# Fitting a minibinder to a hydrophobic surface edged with charge

The site on this target, a putative nucleotide-binding PIN domain protein from Archaea, posed a mixed chemical problem. Its helices displayed nonpolar side chains among acidic and basic ones, so a binder had to cover oily surface while leaving nearby charges with water or a partner.

Target sequence: MIDTNLFIAAVKGRRTRSTELLLALLDGPIELVADDILISEYARYARRFEADPFLEILLKKVVVIEQSIEDVLKCKPFFPPDEGGDIVHAATCLHAKAILITNDTHFNRIRDEGLIEVWSISEAILMLLDRGCDPG

Starting 63-residue binder: QYSERFLRNLLEQMPGRPELARSLARIFRREAGEAAFDQLVAVARRFAPEETYDVFREVARRR

Predicted structure:
């Protein structure tokens, strides 16, 4: 799962490695997952940064996952009550057994407990671009 | 019909990186479609270095 902060970094164009990572994920065989909240966030930032091409391409590549109430309940203890979006993102990754790529520290607790796998943007660049590894 | 500002920003990242330019062109053609690819090539003709434009022309010829 590509968190919004990677999408923003890639579309702003000042972080060439983030753009390269996004293009590699879009061009490669790796299955991408999202939830409805994440899709809404993508659309909002794509409009702000006029990044409609990346939005359209990303929407064709992602599989939208409906997380179960059980997945939400498992993730909920690791977040403040007002982080409903983060809970849904985590529950989606738990359900799909997907890696979350984010620099957001809100996911540190759930990562440290090992419930979902979370990579920083730098870790994803190292694993997917510099090492040439495809988790596939 | 995409923003030229966004396309120019992408193209500014491509000089010296022909494999990245090929990846961009391939993604546009495959995922966004021929019209979007034609727009990318047209913007590249106007604003990109010749190196980047030549890469896009090579991708366009491989039908």
């Amino acid at each position: 799962m590509i968190d919004t902060n990677l999408f923003i970094a890639a579309v702003k164009g000042r972080r060439t490695r983030s753009t390269e990572l996004l293009l590699a994920l879009l061009d490669g065989p790796i299955e991408l997952v999202a939830d409805d909240i994440l899709i809404s966030e993508y659309a909002r930032y794509a409009r702000r940064f006029e990044a409609d091409p990346f939005l359209e391409i990303l929407l064709k590549k992602v599989v939208v996952i409906e997380q179960s109430i059980e997945d939400v309940l498992k993730c909920k203890p690791f977040f403040p009550p007002d982080e409903g979006g983060d809970i849904v993102h985590a529950a989606t990754c738990l359900h799909a057994k997907a890696i979350l790529i984010t620099n957001d520290t809100h996911f540190n607790r759930i990562r440290d407990e090992g419930l979902i796998e979370v990579w920083s943007i730098s870790e994803a660049i190292l694993m997917l671009l510099d090492r040439g590894c495809d988790p596939g | 019909q995409y923003s030229e500002r966004f396309l120019r920003n992408l193209l500014e990242q491509m000089p010296g990186r022909p494999e990245l330019a090929r990846s961009l062109a391939r993604i546009f053609r495959r995922e966004a479609g021929e019209a979007a690819f034609d727009q990318l090539v047209a913007v590249a003709r106007r604003f990109a270095p010749e190196e980047t434009y030549d890469v896009f022309r090579e991708v366009a010829r491989r039908r």

All structures and binding effects described here were computed, not measured. Each mutant was built on the best design so far and compared with it, and substitutions were carried forward only where stated.

## 1. R26A and F28K

Binder Arg26 formed a salt bridge with target Asp27, and Phe28 lay against target Pro53 and Ile57. R26A and F28K left the predicted hold looser. No reliable binding pose emerged. Burying a lysine probably carried a cost, though its effect could not be separated from the lost bridge.

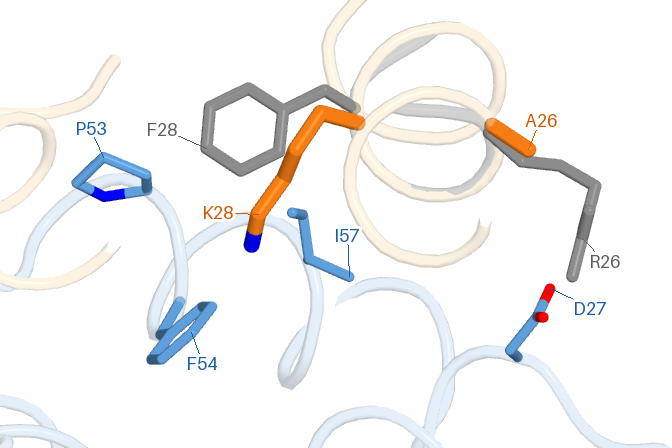
F28K and R26A, laid onto the earlier pose near target Asp27, Pro53, Phe54 and Ile57, with old side chains gray, new ones orange and target residues blue. Dashes in these pictures mark polar contacts in a single prediction; some don't hold up in repeat predictions, and the text doesn't count them.

## 2. Q13I and I27S

Binder Gln13 hydrogen-bonded to target Thr19, while Ile27 touched target Leu23, Leu26, Asp27 and Ile57. With Q13I and I27S installed, the binder was predicted to be inferior. Its placement became uncertain, perhaps through losing the hydrogen bond, the nonpolar packing or both.

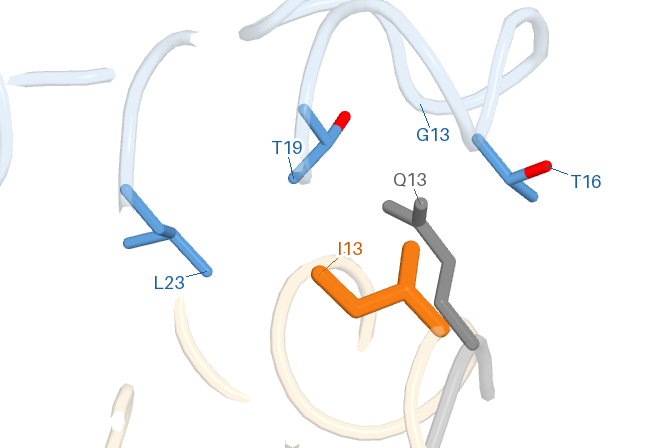
Q13I, laid onto the earlier pose near target Gly13, Thr16 and Thr19.

## 3. L7I

Binder Leu7 had no lasting target contact. When it came to L7I, predicted binding stayed about where it was. Isoleucine made no steady contact either, which probably explained the tolerance.

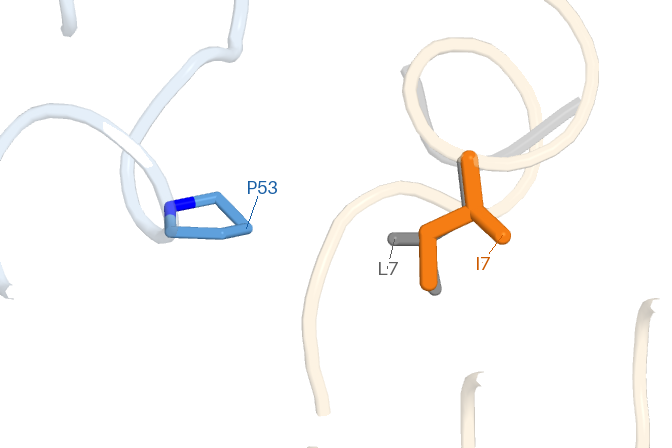
L7I with target Pro53.

## 4. Q13L and L20E

Besides bonding to target Thr19, binder Gln13 touched target Gly13 and Thr16. Binder Leu20 covered target Glu20 and Leu23. After Q13L and L20E, the binder showed a loss in computed affinity and had no dependable pose. Leucine could not supply glutamine's hydrogen bond, and the new carboxylate may have repelled target Glu20.

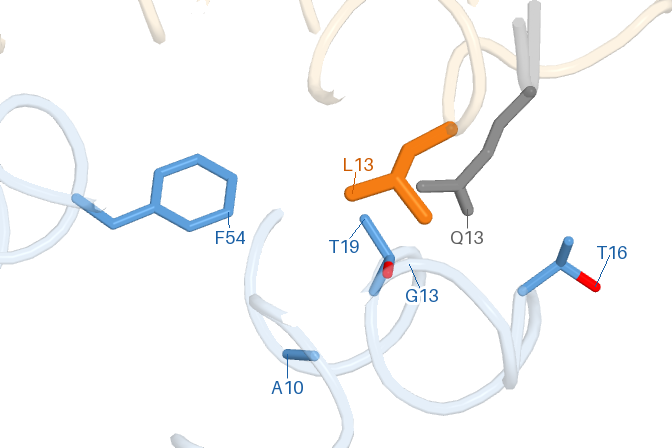
Q13L, laid onto the earlier pose near target Ala10, Thr16 and Thr19.

## 5. Y2F

Binder Tyr2, in the opening loop, touched target Asp52 and Pro53 and hydrogen-bonded to Glu56. Y2F removed its hydroxyl. What followed was a large predicted enhancement, and the substitution was kept.

Phe2 settled against target Pro53 and Phe54, and binder Gln13 gained a hydrogen bond to the backbone of target Ala10, although binder Phe6, Leu10 and Phe28 lost some packing. Without a hydroxyl to satisfy, the ring could probably occupy more hydrophobic surroundings.

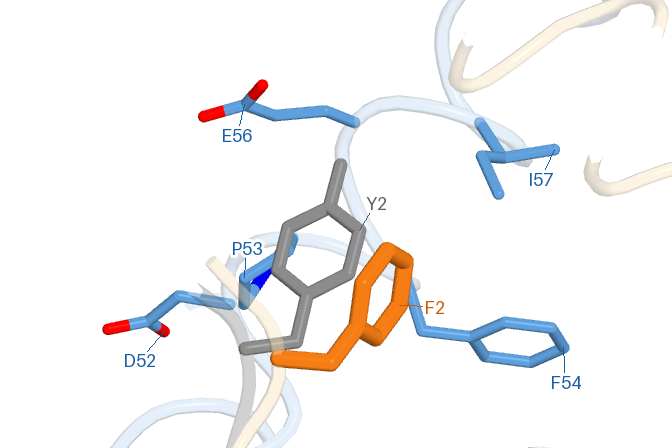
Y2F with target Asp52, Pro53, Phe54 and Glu56.

## 6. E12K

Binder Glu12, in helix 1, made no steady target contact. With E12K, the modelled complex seemed about as tightly bound. Lysine found no regular partner either, so the charge reversal apparently mattered little.

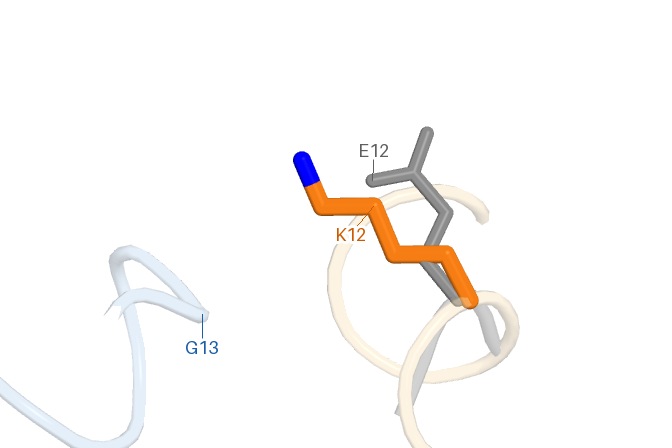
E12K with target Gly13.

## 7. F2K

Binder Phe2 rested on target Pro53 and Phe54. F2K left the predicted hold far looser. Lysine formed a salt bridge with target Asp52, while binder Ser3 lost its hydrogen bond to target Glu50. The ion pair was probably poor compensation for the ring's packing.

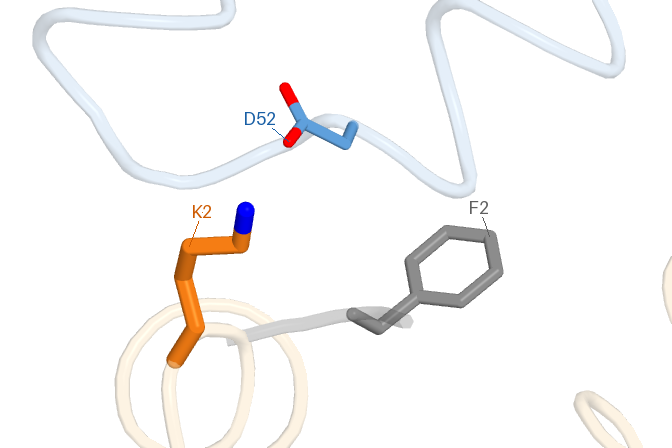
F2K with target Asp52, the old binder laid onto the new pose.

## 8. Q1Y

Binder Gln1 only grazed target Pro53. With Q1Y installed, the binder was predicted to be far inferior. Tyrosine grazed the same residue, so the contacts did not explain the loss.

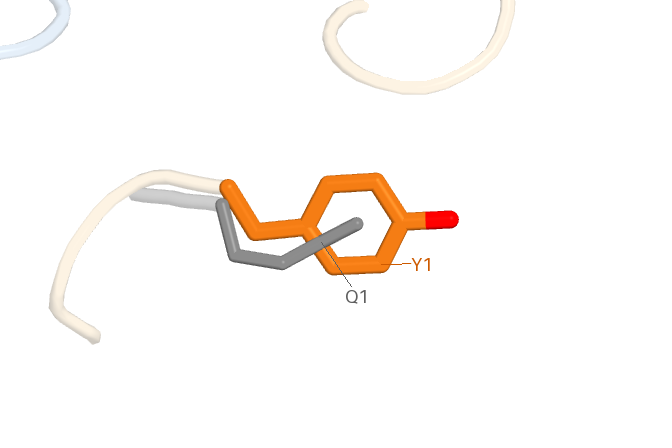
Q1Y, with no target residue close enough to be drawn.

## 9. Q1F and I27Y

Binder Gln1 brushed target Pro53, and Ile27, in helix 2, sat against target Leu23, Leu26 and Asp27. As for Q1F with I27Y, predicted binding got much worse. The binder could not be placed with confidence. Tyrosine may have crowded the interface, but an aromatic residue at position 1 had already been costly alone.

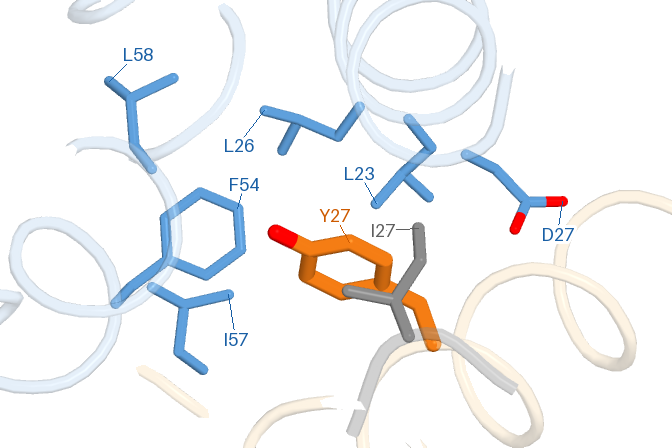
I27Y with target Leu23, Leu26, Asp27 and Ile57.

## 10. F6Y

Binder Phe6, in helix 1, nestled among target Val11, Ala51 and Phe54. After F6Y, the binder showed a large loss in predicted affinity. No trustworthy pose remained, suggesting that this nonpolar recess had neither room nor a partner for a hydroxyl.

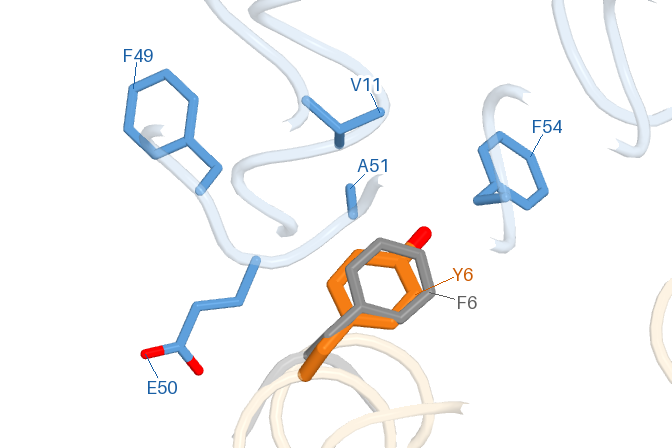
F6Y with target Val11, Ala51 and Phe54.

## 11. E12K and E19R

Neither Glu12 nor Glu19 of the binder steadily touched the target. The binder was changed by E12K and E19R. Predicted binding was enhanced, and both were carried forward.

Binder Lys12 brushed target Gly13 and Arg15, while Arg19 had no steady contact. Binder Gln13 gained packing against target Arg14 and Arg15, and binder Pro15 made a backbone hydrogen bond to the latter. Since E12K alone had been neutral, E19R seemed necessary, perhaps acting indirectly or together with Lys12.

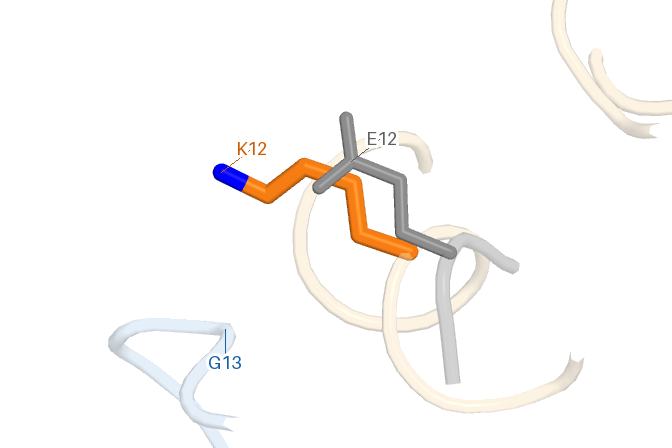
E12K with target Gly13.

## 12. K12G and R57L

Binder Lys12 lightly touched target Gly13 and Arg15, whereas Arg57, in helix 4, had no regular target partner. With K12G and R57L, the modelled complex seemed about as tightly bound. Glycine grazed target Arg15, and binder Ser23 gained packing against target Asp27. Neither original side chain appeared essential.

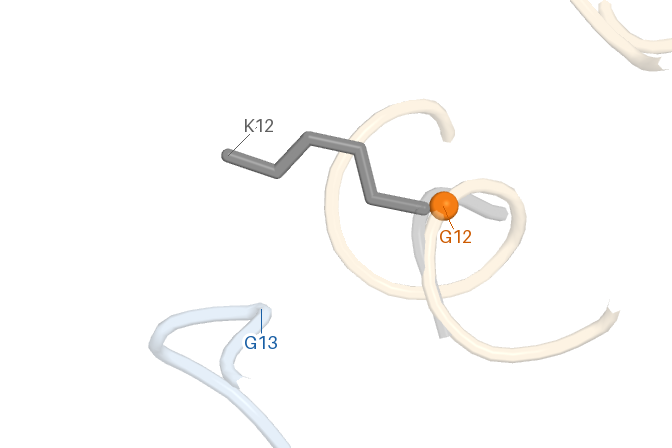
K12G with target Gly13.

## 13. L20A and I27V

Binder Leu20 contacted target Glu20 and Leu23, and Ile27 met target Leu23, Leu26 and Asp27. L20A and I27V left the predicted hold tighter, and both were kept.

Both smaller residues let go of target Leu23, but binder Met14 now reached it, and binder Phe2 reached target Ile57. One close approach between binder and target arginines disappeared as another arose. Trimming helix 2 may have let other side chains seat better, though neither substitution was tested alone.

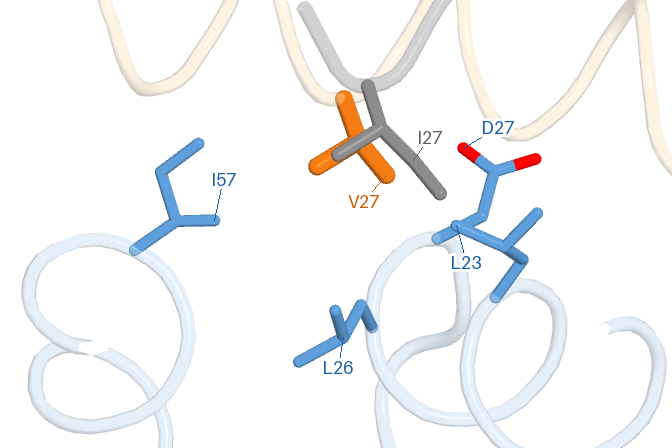
I27V with target Leu23, Leu26, Asp27 and Ile57.

## 14. F6L

Binder Phe6 still touched target Val11, Ala51 and Phe54. When it came to F6L, predicted binding got better, and the substitution was retained.

Leucine kept contact with target Val11 and Ala51, while binder Leu10 gained packing against target Ala10 and Phe54. The smaller side chain probably let helix 1 fit more snugly, outweighing the lost hydrogen bond between binder Ser3 and target Glu50.

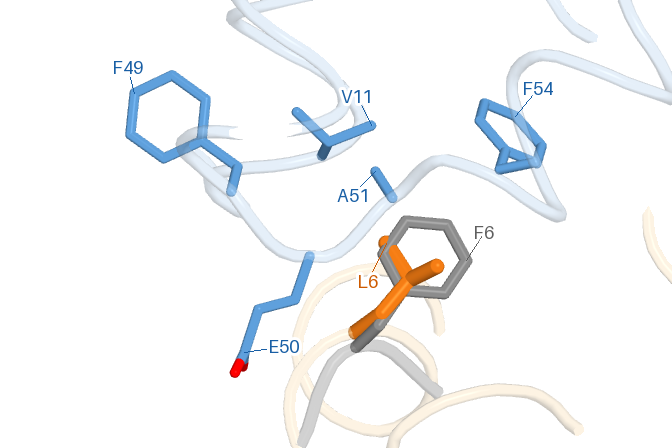
F6L with target Val11, Glu50, Ala51 and Phe54.

## 15. K12P

Binder Lys12 now leaned on target Gly13. After K12P, the binder showed a steep loss in computed affinity, with no convincing pose. Proline, lacking a backbone amide hydrogen, probably distorted helix 1 beside binder Gln13.

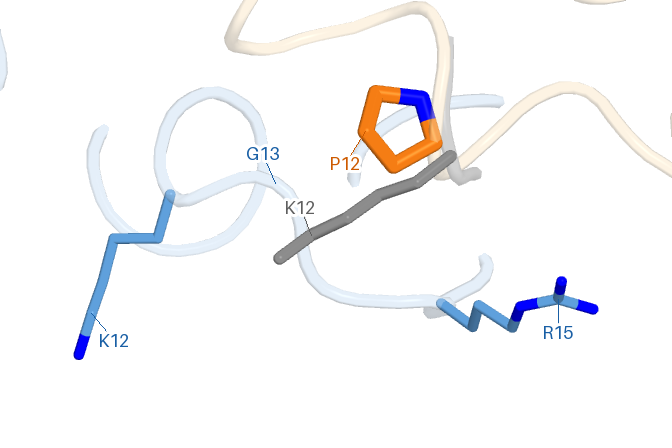
K12P with target Lys12, Gly13 and Arg15.

## 16. K12H and A20H

Binder Lys12 touched target Gly13, and Ala20 touched target Glu20. K12H and A20H put histidine at both positions. What followed was a severe impairment of predicted binding.

His12 lay against target Arg15 and made a backbone hydrogen bond to it, while His20 still touched target Glu20. Binder Arg5 gained a salt bridge with target Glu50, but binder Ser23 lost contact with target Leu23. These contacts did not readily explain the loss, although renewed bulk at position 20 may have contributed.

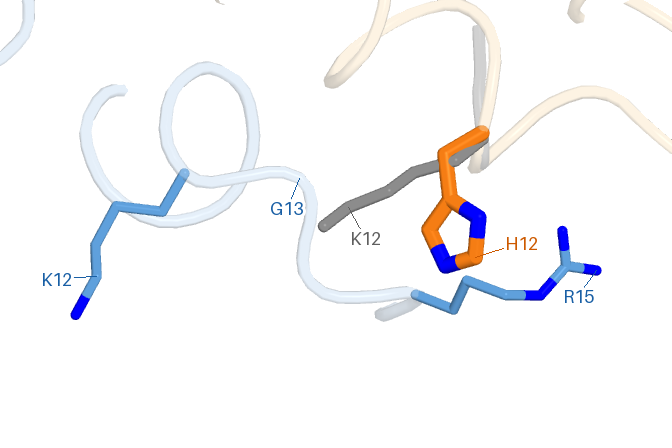
K12H with target Lys12, Gly13 and Arg15.

## 17. R26Q

Binder Arg26 lay against target Asp27 in a salt bridge. With R26Q, the modelled complex seemed about as tightly bound. Glutamine hydrogen-bonded to the same aspartate, suggesting that a neutral donor sufficed.

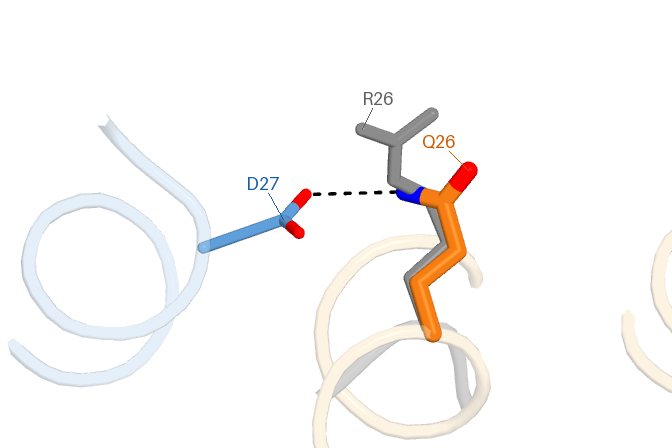
R26Q with target Asp27.

## What the target asked of a binder

Mutant 14 was the best overall, carrying Y2F, F6L, E12K, E19R, L20A and I27V. It was predicted to bind far better than the start, with a confidently modelled interface.

Final sequence: QFSERLLRNLLKQMPGRPRAARSLARVFRREAGEAAFDQLVAVARRFAPEETYDVFREVARRR

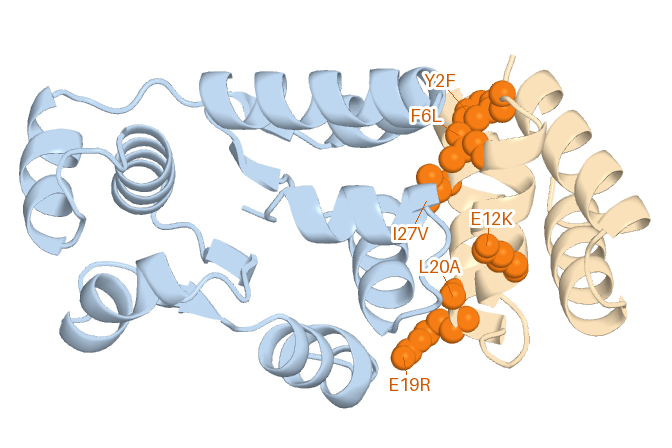
The final complex, with the target pale blue, the binder pale orange and side chains that differ from the start as orange spheres.

The predictions favored well-fitted nonpolar side chains: binder Phe2 against target Pro53, Phe54 and Ile57, and binder Leu6 against target Val11 and Ala51. Binder Leu10, Met14, Leu24 and Phe28 extended this hydrophobic face. Along binder helix 2, small Ala20 and Val27 were preferred as a pair.

Polar contacts bordered that face. Binder Gln13 hydrogen-bonded to target Thr19 and the Ala10 backbone, and binder Arg17 paired with target Glu20. Binder Ser23, Arg26 and Arg30 surrounded target Asp27, with glutamine serving about as well at position 26. Arginine at binder position 19 was favored alongside Lys12.

The predictions disfavored a ring hydroxyl at binder positions 2 and 6, lysine at 2, tyrosine at 1 and proline at 12. Less certainly, because these came only in paired substitutions, they argued against nonpolar replacements for Gln13, histidine at 12, glutamate or histidine at 20, serine or tyrosine at 27, and lysine at 28.